How does an antibody grip a surface that is part grease and part charge? On the ribosomal protein uS8, this site placed nonpolar strands and loops right beside lysines and arginines, so a binder had to cover the first kind of surface without stranding the second.

The target sequence: MTMSDPIADMLTRIRNANTAKHDTVDVPASKMKIAIAEILLKEGYIKSFEIEEVGSFKTIHITLKYGKDKNEKVITGLKRISKPGLRVYANSTELPRVLGGLGVAIISTNKGVLTDKAARNANVGGEVLAFIW

The starting antibody Fv: VH: QVQLVQSGAEVKKPGASVKLSCKASGYDLDFQVIHWVRQAPGQSLEWLGWIILDFPSTQYSQKFQDRVTITRDTSARTSYMELSSLRSGDTAVYFCARDPDDDDGLYFEYWGKGTLVTVSS VL: DIQMTQSPDSLAVSLGERATINCKSSQSLFYEFSGKNYLAWYQQKPGQPPKVLIYWASTRLSGVPDRFSASGSGTDFTLTISSLQAADVAVYYCHQRLSVDTTFGQGTKVEIK

Predicted structure:
């Protein structure tokens, strides 16, 4: 129920770095955040990511993706959906579609963190964490 | 500018239903959560529920869930709230409201002007 | 369901003097993963919808005068108007946003003495 709150910092860091046209952004690692980074990579929103260890702490080092120049953003928007005080859930038949399917919804399910398409294919629903487009 | 425009006052008899509307306008049209809140004369505010305009997700107050239905028309950017089995205690001003556009705010920043519903025999 | 109880129900204060409104919740409004208290304060004048003054228990919104401040954590919260002005005559509500059934206090009417 409360797992979505640790990702708010991740989404804010990515949004800020993308708006500022930075090459990279660092995010404190967790299982859920790594799963989100994997989705971003697989869906083509970021160029790459690596897990870096500094002492006992792990950091996700994300390389941001742009078009021909940094004015052409690959991530055009990030929106946090479910949060404390406004928890948003969807079952497998009512999963949201972002920009008619051109964007992605990130869903926390009992089978892990999935895109809306992957969750639909797995016939699972869950907490709607974020929209990306 | 975010604006919430509500339908006009209603007078109803006990046992009837009322359906109110709230049209949202403004710059953030990609994702909108509309809350419904009422206030009886001289009383505090009571939250009824919320709906997302962009996809089918709703949440109802436990107190009202048996009598309230909140619906949407996404193309019209309008939420509707229907309250059934009206009784005199349902006389109130019914507001719609929105959270702020940013991810961190959880307070009703934008309010409609409210719709007075009077239930009398 | 989280019950919100305000005190006093009404308060008469001379112009320029301090007004203090208390709000108590039946459960803690502190959420450890965010480190925040999910409590807001609203001002409502007759014939108008409420207007938010403060959120996260103590954060004043932009445009809200400095004479409004708030404090508290857990279950006990306070709104203070340091120097009451005529424009501050209103009913004040606390509001919790932690539970699904978000709830308001019963209100505190502030008047000029």
């Amino acid at each position: 129920m409360t797992m979505s709150d640790p990702i708010a910092d991740m989404l804010t860091r990515i949004r800020n770095a993308n708006t500022a046209k930075h090459d990279t952004v660092d995010v404190p690692a967790s299982k859920m955040k790594i799963a989100i980074a994997e989705i971003l990579l697989k869906e083509g929103y970021i160029k790459s990511f690596e897990i870096e260890e500094v002492g006992s702490f792990k950091t996700i080092h994300i390389t941001l993706k742009y078009g021909k120049d940094k004015n052409e953003k690959v991530i055009t928007g990030l929106k946090r959906i479910s949060k404390p005080g406004l928890r948003v859930y969807a079952n497998s038949t009512e999963l949201p579609r972002v920009l008619g399917g051109l964007g992605v919804a990130i869903i926390s399910t009992n089978k892990g963190v999935l895109t809306d398409k992957a969750a639909r294919n797995a016939n699972v629903g869950g907490e709607v964490l974020a929209f990306i487009w | 500018q975010v604006q919430l425009v509500q339908s006009g006052a209603e007078v109803k008899k006990p046992g009837a239903s009322v359906k109110l509307s709230c049209k949202a306008s403004g710059y953030d049209l990609d994702f909108q959560v509309i809350h419904w809140v009422r206030q009886a004369p001289g009383q505090s505010l009571e939250w009824l529920g919320w709906i997302i305009l962009d996809f089918p997700s709703t949440q109802y107050s436990q107190k009202f869930q048996d009598r309230v239905t909140i619906t949407r028309d996404t193309s019209a950017r309008t939420s509707y709230m229907e309250l059934s089995s009206l009784r005199s205690g349902d006389t109130a001003v019914y507001f719609c409201a929105r959270d702020p556009d940013d991810d961190d705010g959880l307070y009703f920043e934008y309010w409609g002007k409210g719709t007075l519903v009077t239930v009398s025999s | 369901d989280i019950q919100m109880t305000q005190s006093p129900d009404s308060l008469a204060v001379s112009l320029g003097e301090r007004a203090t409104i208390n709000c108590k919740s039946s459960q803690s409004l502190f959420y450890e993963f965010s480190g925040k208290n999910y409590l807001a304060w609203y001002q409502q004048k007759p014939g108008q919808p409420p207007k938010v003054l403060i959120y996260w228990a103590s954060t004043r919104l932009s445009g809200v005068p400095d004479r409004f401040s708030a404090s508290g954590s857990g279950t006990d919260f306070t709104l203070t108007i340091s120097s009451l002005q005529a424009a501050d005559v209103a009913v004040y509500y606390c509001h919790q946003r932690l539970s699904v059934d978000t709830t308001f206090g019963q209100g505190t009417k502030v008047e000029i003495k």

Nothing here was measured; every structure and every effect was predicted. Numbering ran sequentially along each chain, not by an antibody scheme. Binder residues are labelled heavy-chain or light-chain, and all others belong to the target. Each mutant was built from, and compared with, the best design so far, the incumbent.

## Mutant 1: two first loops

We began with heavy-chain D30Y and F31S and light-chain Y38V. The aspartate had grazed W133, the phenylalanine had rested on K79, I81 and F131, and the tyrosine on P84. The predicted interaction with the target suffered.

The pose shifted. The new tyrosine reached W133, but the serine kept only K79 and the valine made no steady contact. Losing two rings probably outweighed gaining one, and the start remained the incumbent.

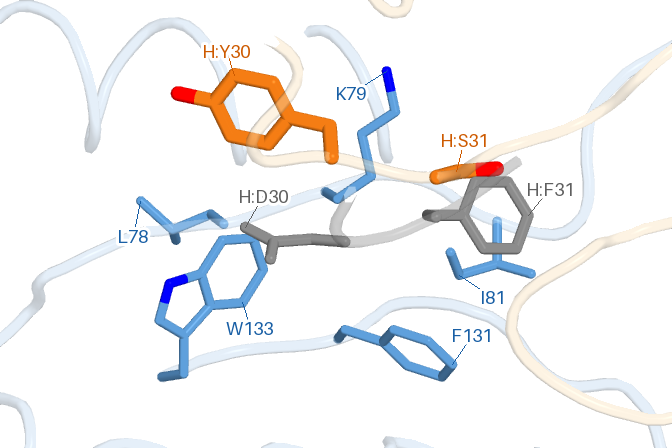
Heavy-chain F31S and D30Y near K79, I81, F131 and W133, with old side chains gray, new ones orange and target residues blue. Here and below, any dashes link polar atoms that lie close in one sampled model; the text counts only contacts that most of the models share.

## Mutant 2: heavy-chain 30

Next came heavy-chain D30L alone, again replacing the aspartate at the edge of W133. It was expected to improve binding.

The leucine settled against L99 and W133. A carboxylate is costly to strip of water, whereas leucine gains by burial, which likely explained its fit on this nonpolar patch. This mutant became the incumbent.

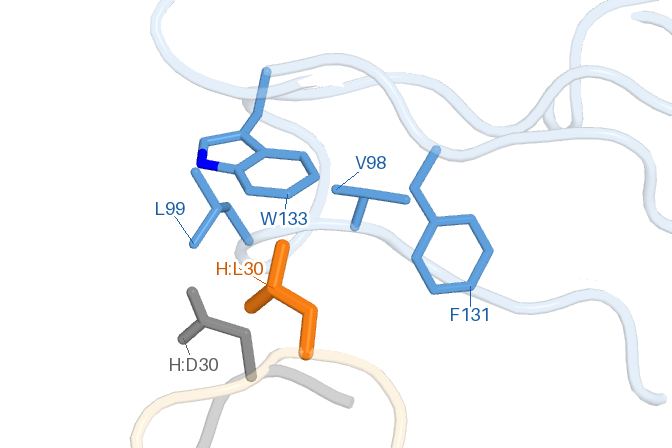
Heavy-chain D30L beside V98, L99, F131 and W133.

## Mutant 3: light-chain 100

Light-chain V100D replaced a CDR-L3 valine with no steady target contact. The predicted direction for binding: essentially none.

The aspartate lay against R87, and light-chain L98 gained a backbone hydrogen bond with G85. An acid beside an arginine looked attractive, but no salt bridge appeared. The incumbent stayed.

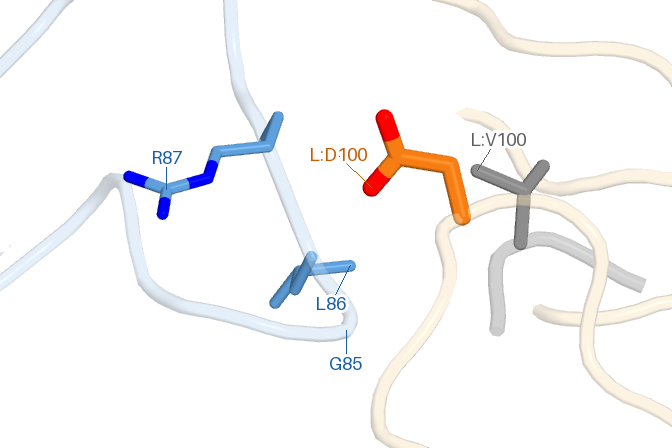
Light-chain V100D with G85, L86 and R87.

## Mutant 4: heavy-chain 102

Heavy-chain D102E lengthened a CDR-H3 acid that had only brushed K79 and K83. The modelled interaction was about unaffected.

The glutamate found no steady partner, and neighbouring heavy-chain D103 lost its salt bridges to R15 and K79 and its packing on R80. The contacts did not explain why this cost so little. The replacement was dropped.

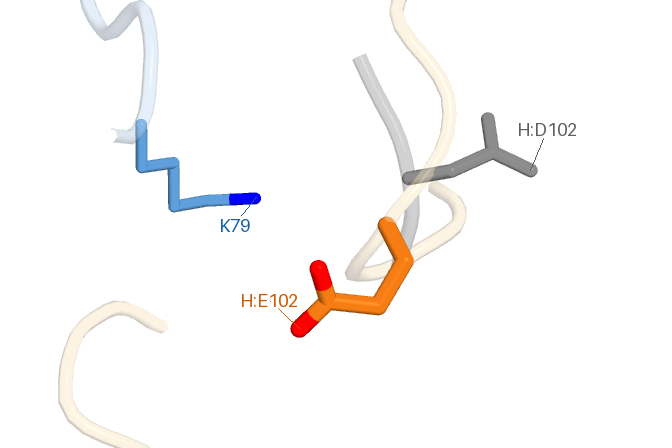
Heavy-chain D102E near K79.

## Mutant 5: three heavy-chain loops

This mutant combined heavy-chain L30I, F55S and D99Y. The leucine had lain on L99 and W133, the phenylalanine across V88, A90, P96, V128 and F131, and the aspartate just within reach of L86. The trio was expected to weaken binding greatly.

No reliable pose emerged. Serine could hardly fill the phenylalanine's broad nonpolar seat, making it a suspect, but the other replacements could have contributed. All were discarded.

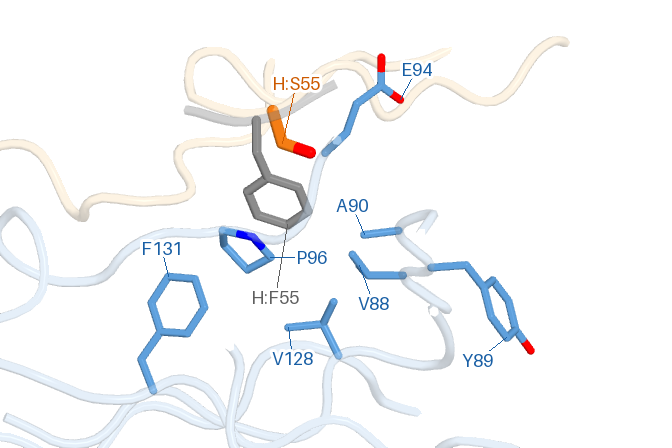
Heavy-chain F55S, laid onto the earlier design's pose, among V88, A90, P96, V128 and F131.

## Mutant 6: polar replacements

Heavy-chain Q32E and D54N were joined by light-chain V100D. None of the old residues had touched the target steadily. The predicted direction for binding was upward.

The heavy-chain newcomers still made no steady contact. The aspartate again met R87, while light-chain R97 and L98 gained backbone-to-backbone hydrogen bonds with G85. Since light-chain V100D alone had been neutral, the contacts left the gain largely unexplained. All three entered the incumbent.

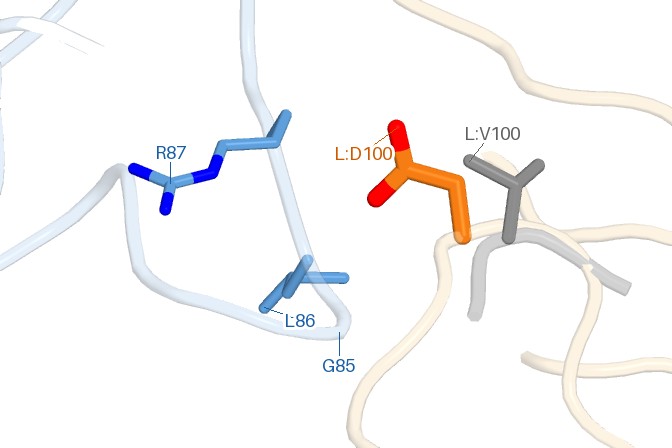
Light-chain V100D alongside G85, L86 and R87.

## Mutant 7: heavy-chain 52, 105 and 106

Here the replacements were heavy-chain I52V, G105D and L106I. The isoleucine had packed against V88, the glycine had skimmed K83, and the leucine had leaned on K83. The predicted interaction benefited.

The valine now only grazed V88, the aspartate only grazed K83, and the new isoleucine kept the K83 contact. Elsewhere, heavy-chain L30 reached F131, and heavy-chain D101 traded its backbone hydrogen bond to K79 for a salt bridge. The gain may have come from this resettling, with no single replacement creditable. All three were carried forward.

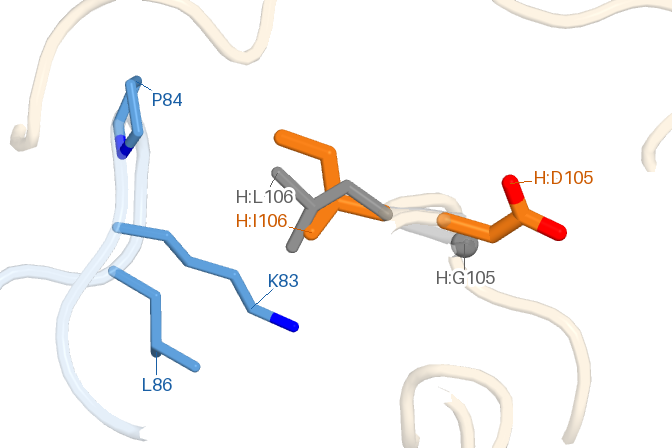
Heavy-chain L106I and G105D near K83, P84 and L86.

## Mutant 8: heavy-chain 104

Heavy-chain D104E extended an acid on the fringe of R80 and K83. It was expected to leave binding much as it was.

The glutamate merely brushed K83. Presumably either acid stayed mostly in water, where extra length bought nothing. The incumbent was unchanged.

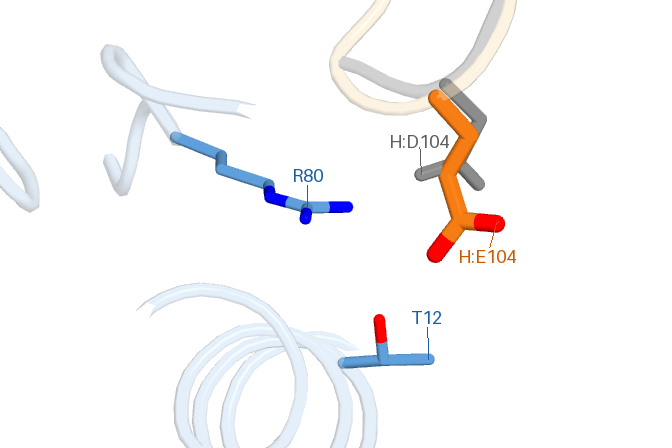
Heavy-chain D104E with T12 and R80.

## Mutant 9: heavy-chain 50, 99 and 106

Heavy-chain W50E, D99I and I106E came together. The tryptophan had covered L86, R87 and V88, the aspartate had grazed L86, and the isoleucine had rested on K83. The predicted direction was steeply downward.

The glutamate at 50 scarcely reached G85, L86 and R87, the new isoleucine only grazed L86, and the glutamate at 106 held nothing. Heavy-chain D101 also lost its salt bridge. Nearby positive charges apparently could not repay the lost nonpolar packing, and nothing was kept.

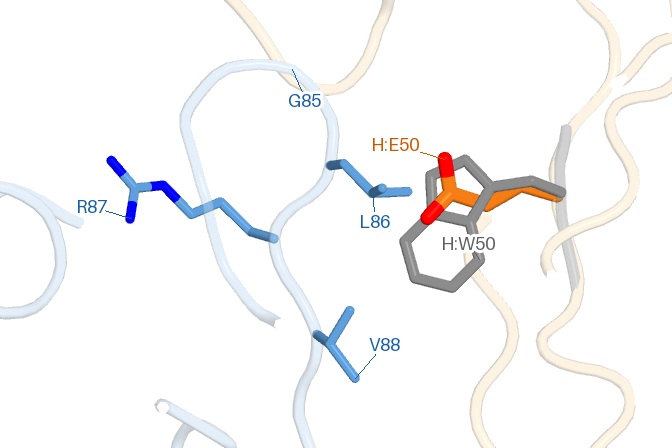
Heavy-chain W50E facing G85, L86, R87 and V88.

## Mutant 10: heavy-chain 50 and 57, light-chain 38

Then came heavy-chain W50F and S57M with light-chain Y38I. The tryptophan had spanned L86 to V88, the serine had hydrogen-bonded to the Y89 backbone, and the tyrosine had packed on P84. The modelled interaction suffered badly.

The phenylalanine kept L86 and V88 but missed R87, the methionine touched V88 without the hydrogen bond, and the isoleucine lost P84. Being nonpolar was seemingly not enough; reach and polar pairing probably mattered too. The incumbent stood.

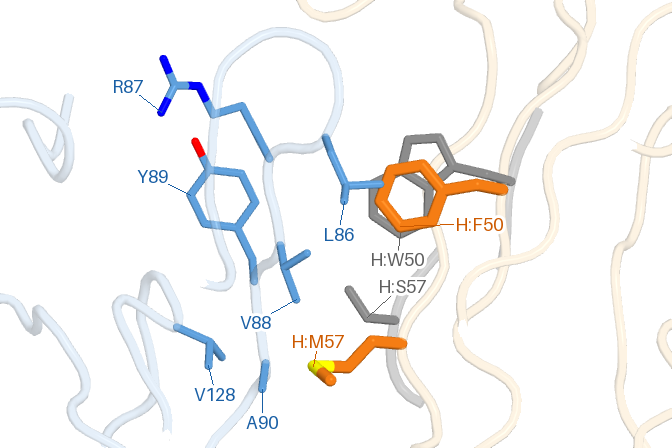
Heavy-chain W50F and S57M beside L86, R87, V88 and Y89.

## Mutant 11: heavy-chain 55, light-chain 31 and 100

Heavy-chain F55Y accompanied light-chain Y31R and D100E. The phenylalanine had filled its seat between V88 and F131, the tyrosine had hydrogen-bonded to D5 and packed on D5 and P84, and the aspartate had touched R87. The set was expected to weaken binding sharply.

The new tyrosine bonded to the backbone of target R97 but left V88, A90 and V128. The arginine formed a salt bridge with D5, yet sat near the like charge of R87, whose backbone the glutamate bonded to. The new polar links probably failed to offset lost packing and repulsion, and the mutant was set aside.

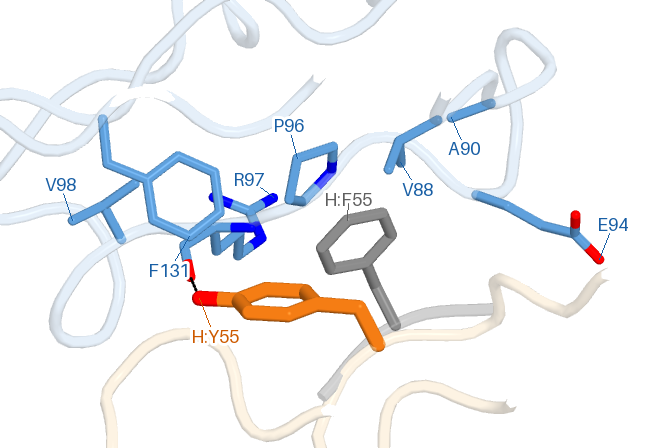
Heavy-chain F55Y among V88, A90, P96, F131 and target R97.

## Mutant 12: light-chain 98

Light-chain L98I altered a residue whose backbone had hydrogen-bonded with that of G85. The predicted direction for binding was flat.

The isoleucine only skimmed P84 and G85, while light-chain F33 picked up M3. These small changes may have cancelled, and the leucine stayed.

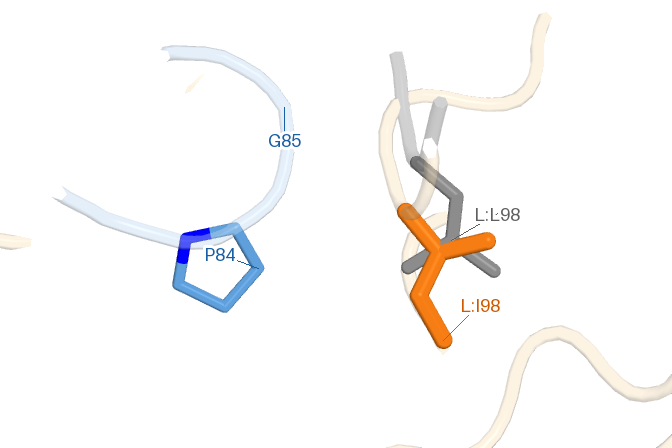
Light-chain L98I next to P84 and G85.

## Mutant 13: positions 30 and 31

Heavy-chain L30V and F31I were paired with light-chain Y31K. The leucine had contacted L99, F131 and W133, the phenylalanine I81, L86 and V88, and the tyrosine D5 and P84. The computed interaction suffered greatly.

The valine exchanged L99 for K79, the isoleucine held only K79 and I81, and the lysine hardly reached D5. Reduced nonpolar coverage was the likely cause, though it could not be pinned on one position. None was retained.

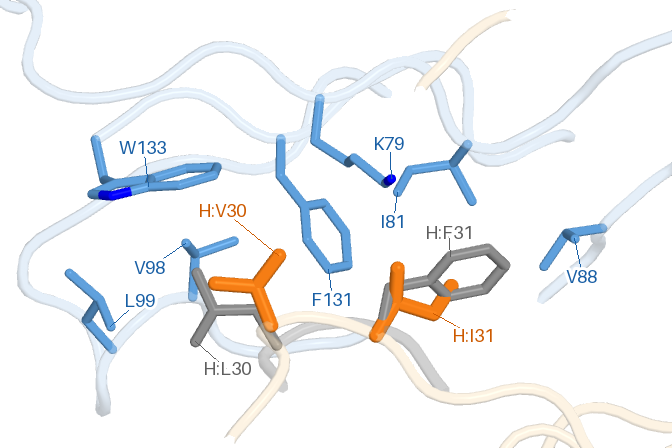
Heavy-chain L30V and F31I near K79, I81, V88, L99, F131 and W133.

## Mutant 14: heavy-chain 33 and 103, light-chain 98

Heavy-chain V33R and D103V came with light-chain L98F. The valine had sat on L86, the aspartate had formed salt bridges with R15 and K79 and hydrogen bonds with R80 and K83, and the leucine had bonded to G85 through its backbone. They were expected to weaken binding severely.

The complex could not be placed with confidence. Pushing a charge against L86 and removing an acid from a basic cluster were both plausible causes. The incumbent survived.

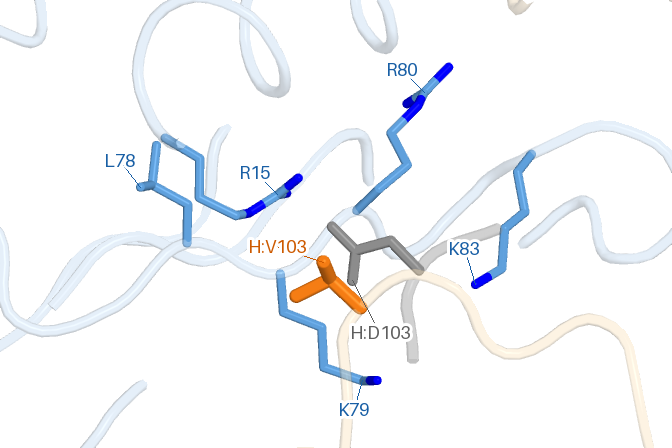
Heavy-chain D103V with R15, K79, R80 and K83.

## What the target asked for

The best design overall was mutant 7, carrying heavy-chain D30L, Q32E, I52V, D54N, G105D and L106I and light-chain V100D. It was predicted to bind far better than the start, with a confidently modelled interface.

Its sequence: VH: QVQLVQSGAEVKKPGASVKLSCKASGYDLLFEVIHWVRQAPGQSLEWLGWIVLNFPSTQYSQKFQDRVTITRDTSARTSYMELSSLRSGDTAVYFCARDPDDDDDIYFEYWGKGTLVTVSS VL: DIQMTQSPDSLAVSLGERATINCKSSQSLFYEFSGKNYLAWYQQKPGQPPKVLIYWASTRLSGVPDRFSASGSGTDFTLTISSLQAADVAVYYCHQRLSDDTTFGQGTKVEIK

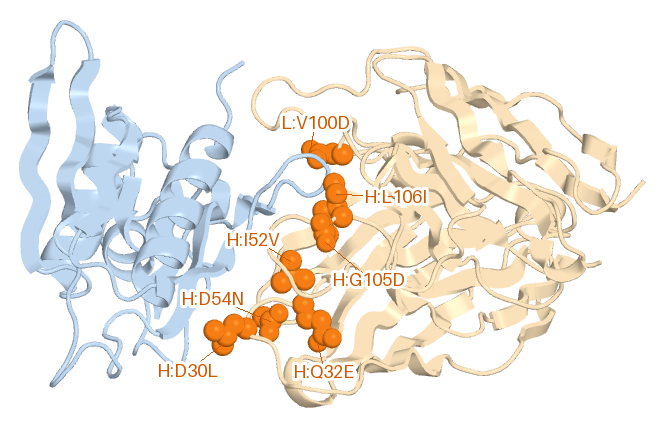
The final complex, with the target pale blue, the binder pale orange and side chains differing from the start as orange spheres.

The predictions favored a broad nonpolar core. The clearest lesson was leucine over aspartate at heavy-chain 30, against L99 and W133. Large rings at heavy-chain F31, W50 and F55 covered I81, L86, V88, P96 and F131, assisted by heavy-chain V33, while light-chain Y31 and Y38 held P84.

Around that core, the favored design placed acids at heavy-chain 101 and 103 toward K79 and R15, and nonpolar heavy-chain I106 on K83. Hydrogen bonds ran from heavy-chain S57 to Y89, light-chain Y31 to D5, and CDR-L3 to G85.

Lengthening peripheral acids brought no predicted gain. The things to avoid appeared to be shrinking the rings, putting polar or charged groups on the nonpolar patches, and swapping light-chain Y31 for a base, although those warnings all came from mutants with several replacements at once.